# Mutations in a helical minibinder against a nucleotidyltransferase domain

The starting design is a 69-residue minibinder that lays two helices against its target, a nucleotidyltransferase domain-containing protein from Pseudomonadota. All structures and binding outcomes here are predictions from a modelled interface, not measurements.

Target sequence: MAAISDIDILAAARSALPDLQALVLFGSRAVGTDGPDSDLDLAVLLPKPADPVRLWEAGEAIARQLNVDVDLVDLRTASTVMQFQIITTGRRLFADGAEADRYDAYIMSAMTSLNEARAPLLADIVRDGRVYGG

Starting binder: MHPELRRFIRLYGRLILGALADRLTYVAAEHDEAGLPGVEEAMQDVIDELADQFRETVAEVAAKIEAEQ

Backbone model:
């Protein structure tokens, strides 16, 4: 296929992950800065944090079906900063019920908490001029 | 190294680095009053946990790739 549609992406993701609760396209393809060789960056919400080997197998399966390199991220286990970036800059392709919205709210709260936690550290870095010396 | 494993190491390594940064930020905040030795011990524990996770997962993926050949 020369172009990959949202419908094709969702079908491949649901086939690889039958318990998929949400799917978000992020990265260059979501913001329109992609080139011909850009990875397909996908974030998934599953009922529980995914085993990383299972997630890798699912990403490889999606990649084979769509004939594109896939970067598949488990939204539940991604860093708070990455979670925030995915939900605020990405494009949601699928959500099953209310869990996706609840998890988005959780991510927004987690990012607020992280910003509160790192504020003293960031002030120290600005005063000292670096992270970890150097 | 098998190209599939090389790709997995790059992608999973990035995930592990993100997790490390997130958790070390909280360790620093939670131990603000504990002093440097307390912070250093907590940071080392996080590093050890993530290193073990990385090594174990990479080994499992490597084994699955070998089984496919």
């Amino acid at each position: 296929m020369a172009a990959i549609s949202d419908i094709d992406i969702l079908a491949a993701a649901r086939s690889a992950l039958p318990d998929l609760q949400a799917l978000v396209l992020f990265g260059s393809r979501a913001v329109g800065t992609d080139g011909p060789d850009s990875d397909l960056d996908l974030a998934v919400l599953l009922p529980k944090p995914a085993d990383p080997v299972r997630l890798w197998e699912a990403g490889e399966a999606i990649a084979r079906q769509l004939n594109v390199d896939v970067d598949l991220v488990d939204l539940r286990t991604a860093s708070t900063v990455m979670q925030f970036q995915i939900i605020t800059t990405g494009r949601r392709l699928f959500a099953d019920g209310a869990e996706a919205d609840r998890y988005d709210a959780y991510i927004m709260s987690a990012m607020t908490s992280l910003n509160e936690a790192r504020a003293p550290l960031l002030a120290d870095i600005v005063r000292d001029g670096r992270v970890y010396g150097g | 190294m098998h190209p599939e494993l090389r790709r997995f190491i790059r992608l999973y390594g990035r995930l592990i680095l993100g997790a490390l940064a997130d958790r070390l930020t909280y360790v620093a905040a939670e131990h603000d009053e504990a002093g440097l030795p307390g912070v250093e011990e907590a940071m080392q524990d996080v590093i050890d946990e993530l290193a073990d996770q990385f090594r174990e997962t990479v080994a499992e993926v490597a084994a699955k790739i070998e089984a496919e050949q």

On binder helix 1, E4 and F8 lie against target W56, R7 forms a salt bridge with target D39, and L11 and Y12 touch target D71 and P52, respectively. Farther along, binder D22 hydrogen-bonds to target T80, while binder T25, Y26 and A29 cover the target helix bearing L114, A117 and R118. Binder helix 2 sets T57, E60, V61, K64 and I65 against target P52, V53, W56 and E57. Both chains have an E60.

## 1. E4R

With E4R, the modelled interaction gets much stronger. Binder E4 rests against target W56 and E60, placing two negative charges close together. Arginine instead forms a salt bridge with target E60, and binder L15 gains contact with target V73. Turning repulsion into attraction probably explains the gain, and this variant becomes the incumbent.

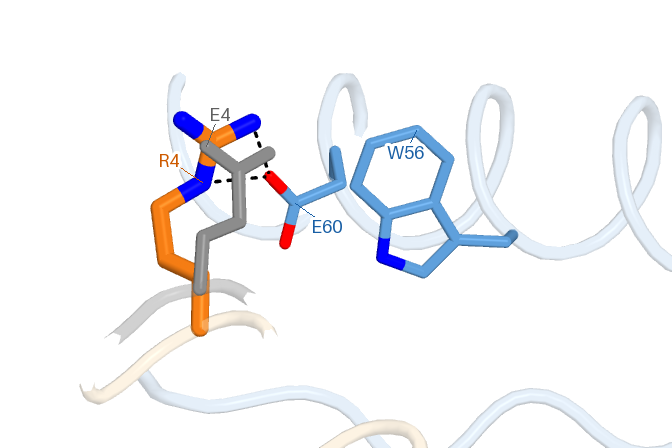
E4R beside target W56 and E60, with the old side chain gray, the new one orange and target residues blue. In every panel, a dashed line is a polar contact in that particular model; only those that persist from model to model count as bonds in the text.

## 2. F8M+D22Y

F8M+D22Y ranks far lower than the incumbent. Binder F8 normally leans on target W56, while binder D22 touches target S79 and hydrogen-bonds to the side chain and backbone of T80. The variant cannot be placed reliably on the target. Losing either the aromatic contact or the compact hydrogen-bond acceptor could be responsible.

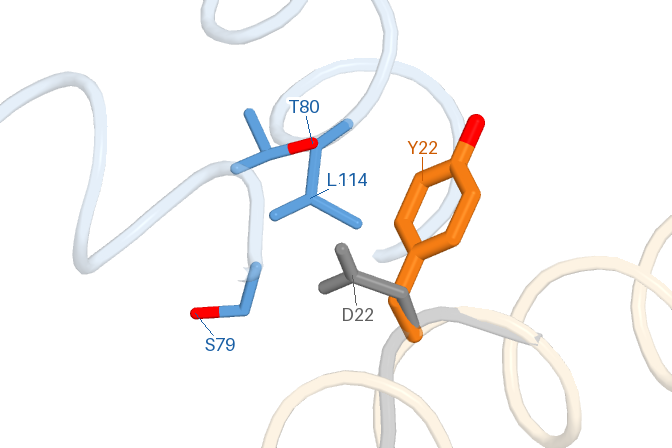
D22Y laid onto the earlier design's pose, near target S79, T80 and L114.

## 3. L11K

L11K is expected to reduce affinity. Like leucine, the lysine lies against target D71, and it adds a salt bridge with target D39. Binder D22 gains packing against target T80, but binder R7 loses its bridge to target D71. The added charge may compete with R7 for the same acidic patch.

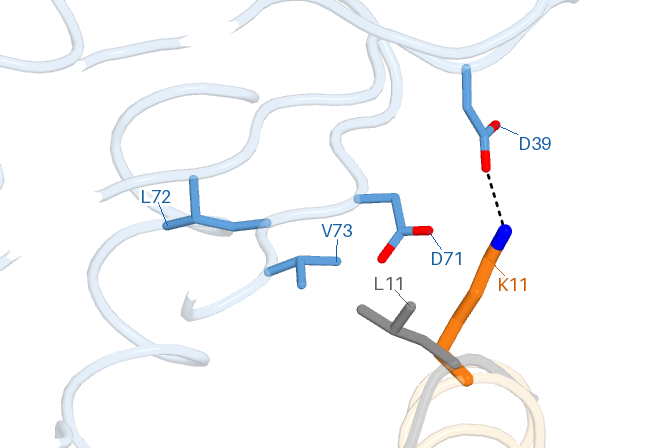
L11K with target D39, D71, L72 and V73.

## 4. R7E+L11Q

The predicted effect of R7E+L11Q is strongly negative. In the incumbent, R7 pairs with target D39, D69 and D71; glutamate gives up those bridges and brings a like charge near D39. Binder Q11 keeps the contact with target D71 and hydrogen-bonds to the backbone of target V70. Charge reversal is a plausible cause, although this pair does not isolate it.

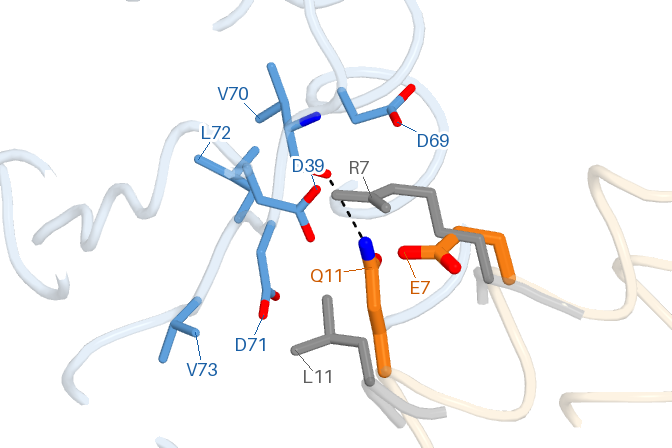
R7E+L11Q among target D39, D69, V70 and D71.

## 5. R7T

The R7T variant is expected to be a much weaker binder. Its position on the target is uncertain, leaving no new contacts to interpret. Threonine is short and neutral, so it presumably cannot replace the arginine's salt bridges to target D39, D69 and D71. Losing R7 is costly even without adding a negative charge.

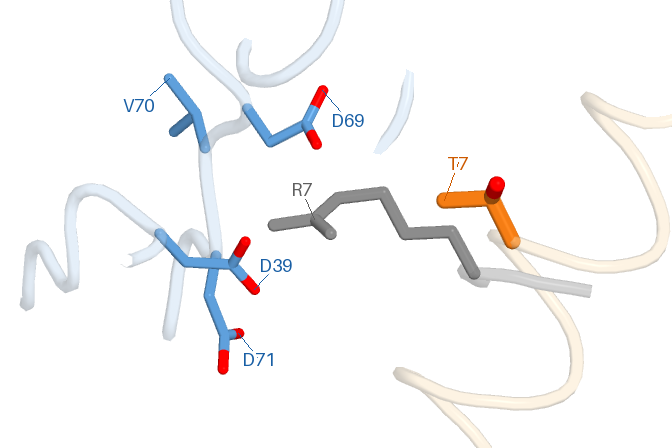
R7T with target D39, D69, V70 and D71.

## 6. Y12Q+I65E

Y12Q+I65E makes the modelled interaction much weaker. Binder Y12 rests on target P52, whereas glutamine finds no consistent partner. Binder I65 covers target W56, whereas glutamate loses that contact and sits near the like charge of target E60. Binder R4 and V61 gain contacts, but binder L15 leaves target V73 and binder K64 leaves target W56. Lost nonpolar packing and added repulsion may both contribute.

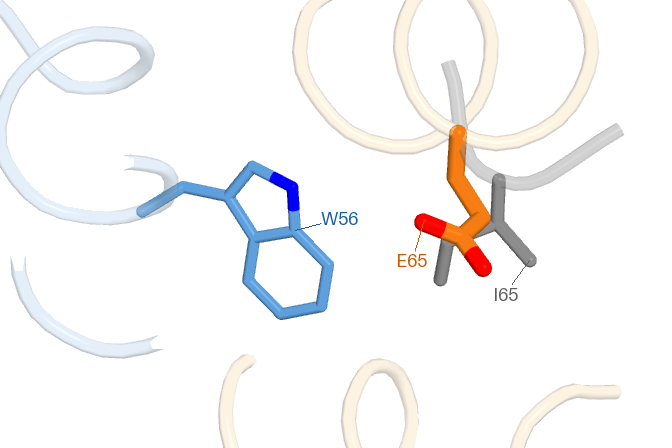
I65E beside target W56.

## 7. R7E+L11F

Combining R7E+L11F gives a variant that ranks far lower. No dependable bound arrangement emerges, so it is unclear whether phenylalanine can take over leucine's contact with target D71. The result fits the other replacements of binder R7, which also remove the positive charge facing the target's aspartates.

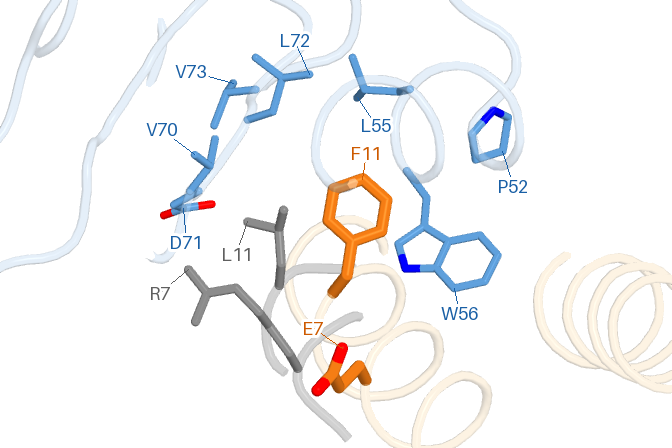
R7E+L11F with target P52, L55, W56 and V70 through V73.

## 8. D22P+I65V

D22P+I65V is expected to reduce affinity sharply, and the binder's placement becomes uncertain. Proline cannot reproduce the hydrogen bonds from binder D22 to target T80 and may distort helix 1. Valine shortens the side chain that meets target W56. The two effects cannot be separated here.

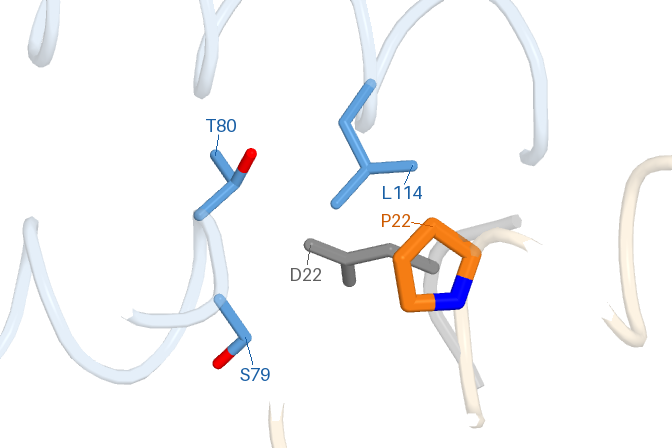
D22P near target S79, T80 and L114.

## 9. F8Y+I65A

For F8Y+I65A, the predicted effect is large and negative. Both original binder residues contact target W56, and the variant has no trustworthy docked structure. Tyrosine adds a hydroxyl to a nonpolar contact, while alanine removes most of isoleucine's bulk. Either could spoil the fit around the tryptophan.

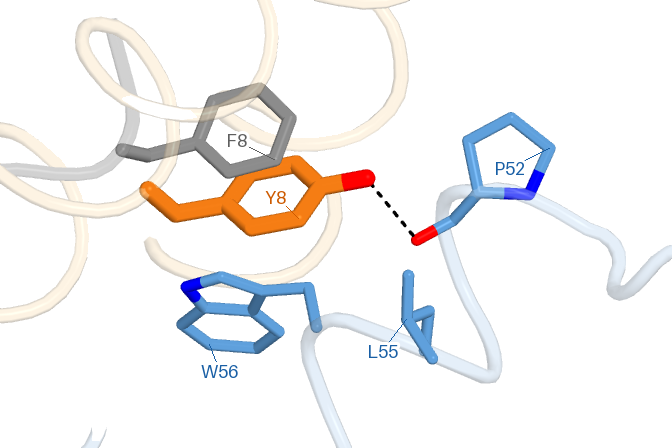
F8Y with target P52, L55 and W56.

## 10. E60K+I65S

E60K+I65S ranks far below the incumbent. Binder E60 and I65 normally touch target V53 and W56, respectively, but their replacements cannot be located with confidence. A small polar serine seems a poor partner for tryptophan, though the accompanying charge reversal may also matter.

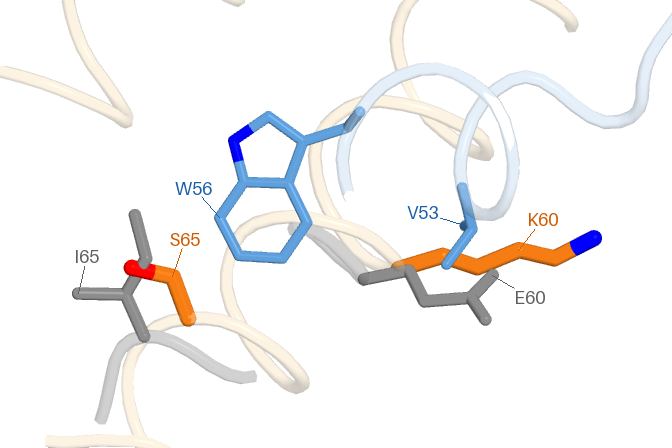
Binder E60K+I65S beside target V53 and W56.

## 11. R4K+R14H

With R4K+R14H, the modelled interaction gets weaker. Lysine preserves the salt bridge to target E60. Binder R14 only grazes target D71 and M82, and histidine grazes M82 alone. These small contact changes do not clearly explain the loss. The incumbent still carries only E4R.

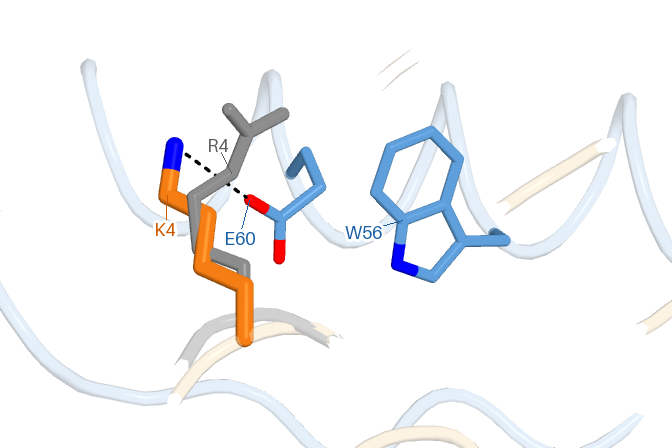
R4K with target W56 and E60.

## 12. R14F+A19V

R14F+A19V is expected to enhance affinity. Phenylalanine settles against target M82, which arginine merely brushes, and aromatic rings generally suit methionine's polarizable side chain. Valine extends alanine's faint contact with target S79 to T77 and A78. Binder R7 also gains a hydrogen bond to the backbone of target V70. Better nonpolar packing is a reasonable explanation, but neither mutation is tested alone. Both join E4R in the incumbent.

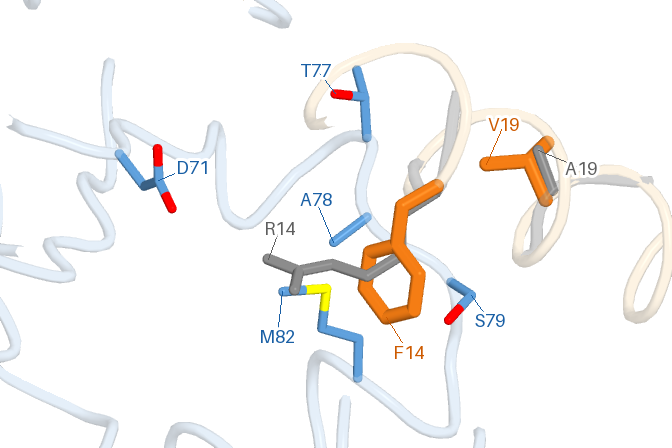
R14F+A19V with target D71, T77, A78, S79 and M82.

## 13. R7Y

R7Y ranks much lower than the new incumbent. Binder R7 bridges to target D39 and D71, touches D69 and hydrogen-bonds to the V70 backbone. With tyrosine, the complex is no longer reliably predicted. A large side chain with a hydrogen-bond donor is apparently insufficient, suggesting that positive charge matters here.

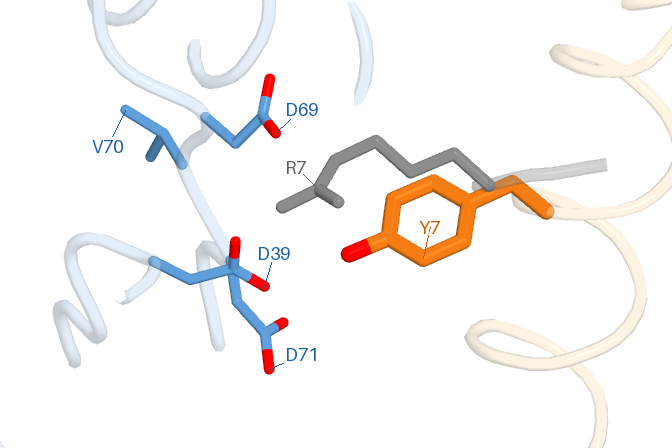
R7Y among target D39, D69, V70 and D71.

## 14. R10P

R10P has a strongly negative predicted effect. Binder R10 forms a salt bridge with target D39, and the proline variant has no well-defined placement. Proline removes both the charge and a backbone hydrogen-bond donor within helix 1, so the loss could reflect electrostatics, helix distortion or both.

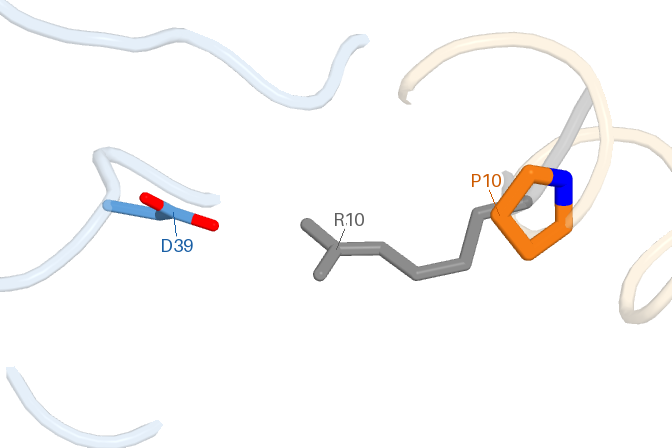
R10P laid onto the earlier design's pose, beside target D39.

## 15. L15W+V19H

The L15W+V19H variant is expected to be a far weaker binder. Binder L15 nestles against target V73 and M82, whereas tryptophan only skims target A78. Binder F14 also loses its contact with target M82. Histidine engages target T77 more closely than valine does, including a hydrogen bond to its backbone, but this apparently cannot offset the lost packing. Tryptophan may be too bulky for the site.

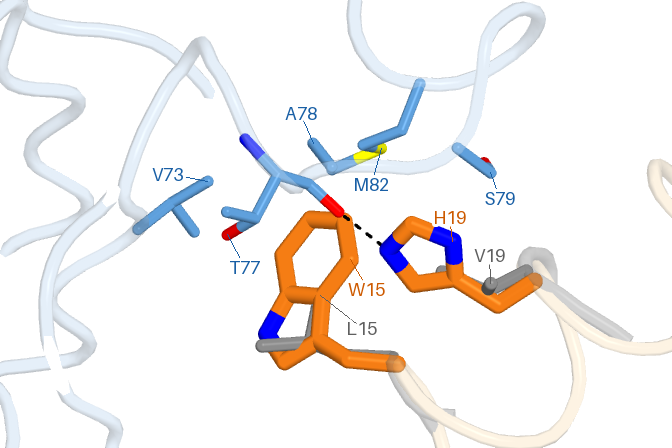
L15W+V19H with target V73, T77, A78, S79 and M82.

## 16. E60R+K64A

E60R+K64A leaves the modelled interaction essentially unchanged. Binder R60 keeps the contact with target V53 and adds a salt bridge to target D51. Binder A64 still touches target W56 but gives up lysine's contacts with target V53 and E57, including the salt bridge to E57. Gain and loss may cancel, and the incumbent stays.

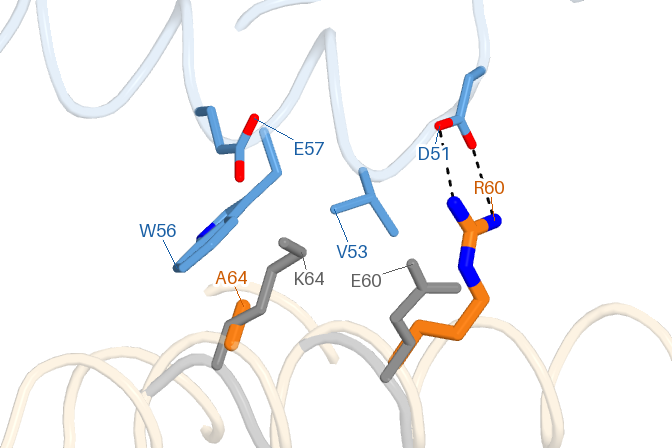
Binder E60R+K64A with target D51, V53, W56 and E57.

## 17. D32R+E60R

D32R+E60R ranks higher than the incumbent. Binder D32 has no lasting target contact, whereas arginine lies along target P120 and L121 and forms a salt bridge with D124, despite the nearby positive charge of target R127. Binder R60 again touches target V53 and pairs with D51, now with binder K64 retained. Binder T25 loses a contact with target A117. The new bridges plausibly outweigh these costs, though their separate contributions are unknown. Both mutations are kept.

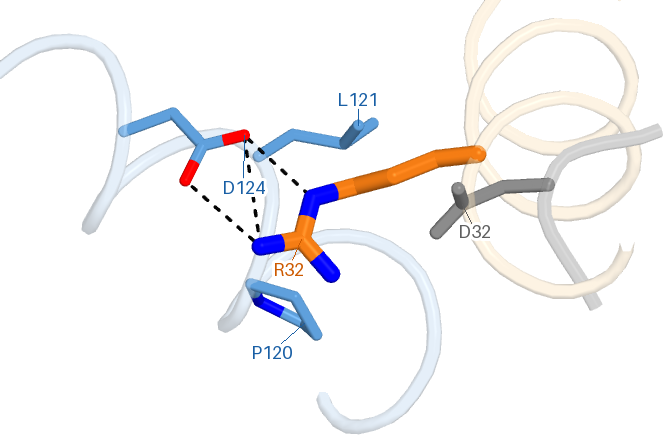
D32R with target P120, L121 and D124.

## The resulting design

The best design overall carries E4R+R14F+A19V+D32R+E60R. It ranks far higher than the start, and its interface is predicted with confidence.

Final binder: MHPRLRRFIRLYGFLILGVLADRLTYVAAEHREAGLPGVEEAMQDVIDELADQFRETVARVAAKIEAEQ

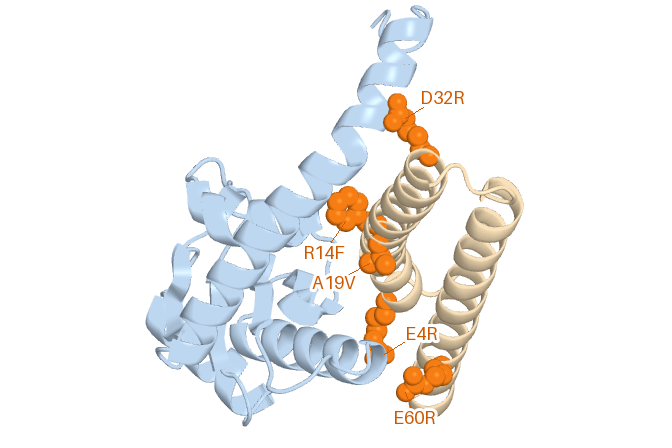
The whole final complex, with the target pale blue, the binder pale orange and side chains that differ from the start as orange spheres.

## What this target wants

The predictions favor positive side chains aimed at the target's acidic residues. The clearest evidence is for binder R4 opposite target E60, and binder R7 at target D39 and D71, a patch that binder R10 shares. Binder R32 and R60, facing target D124 and D51, are favored as a pair, with binder K64 retained opposite target E57.

The favored designs also keep nonpolar contacts: binder F8, V61 and I65 around target W56, Y12 on target P52, F14 on target M82 and L15 on target V73. They retain binder D22 as a hydrogen-bond acceptor for target T80. Support for these choices comes from contacts and paired mutations, so it is less specific. Binder T25, Y26 and A29 cover the target's L114 to R118 stretch but remain untested.

The predictions argue against an acid at binder position 4, replacing R7, adding lysine at position 11 or putting proline within helix 1. More tentatively, they disfavor small or polar residues at binder position 65 and a bulky ring at position 15.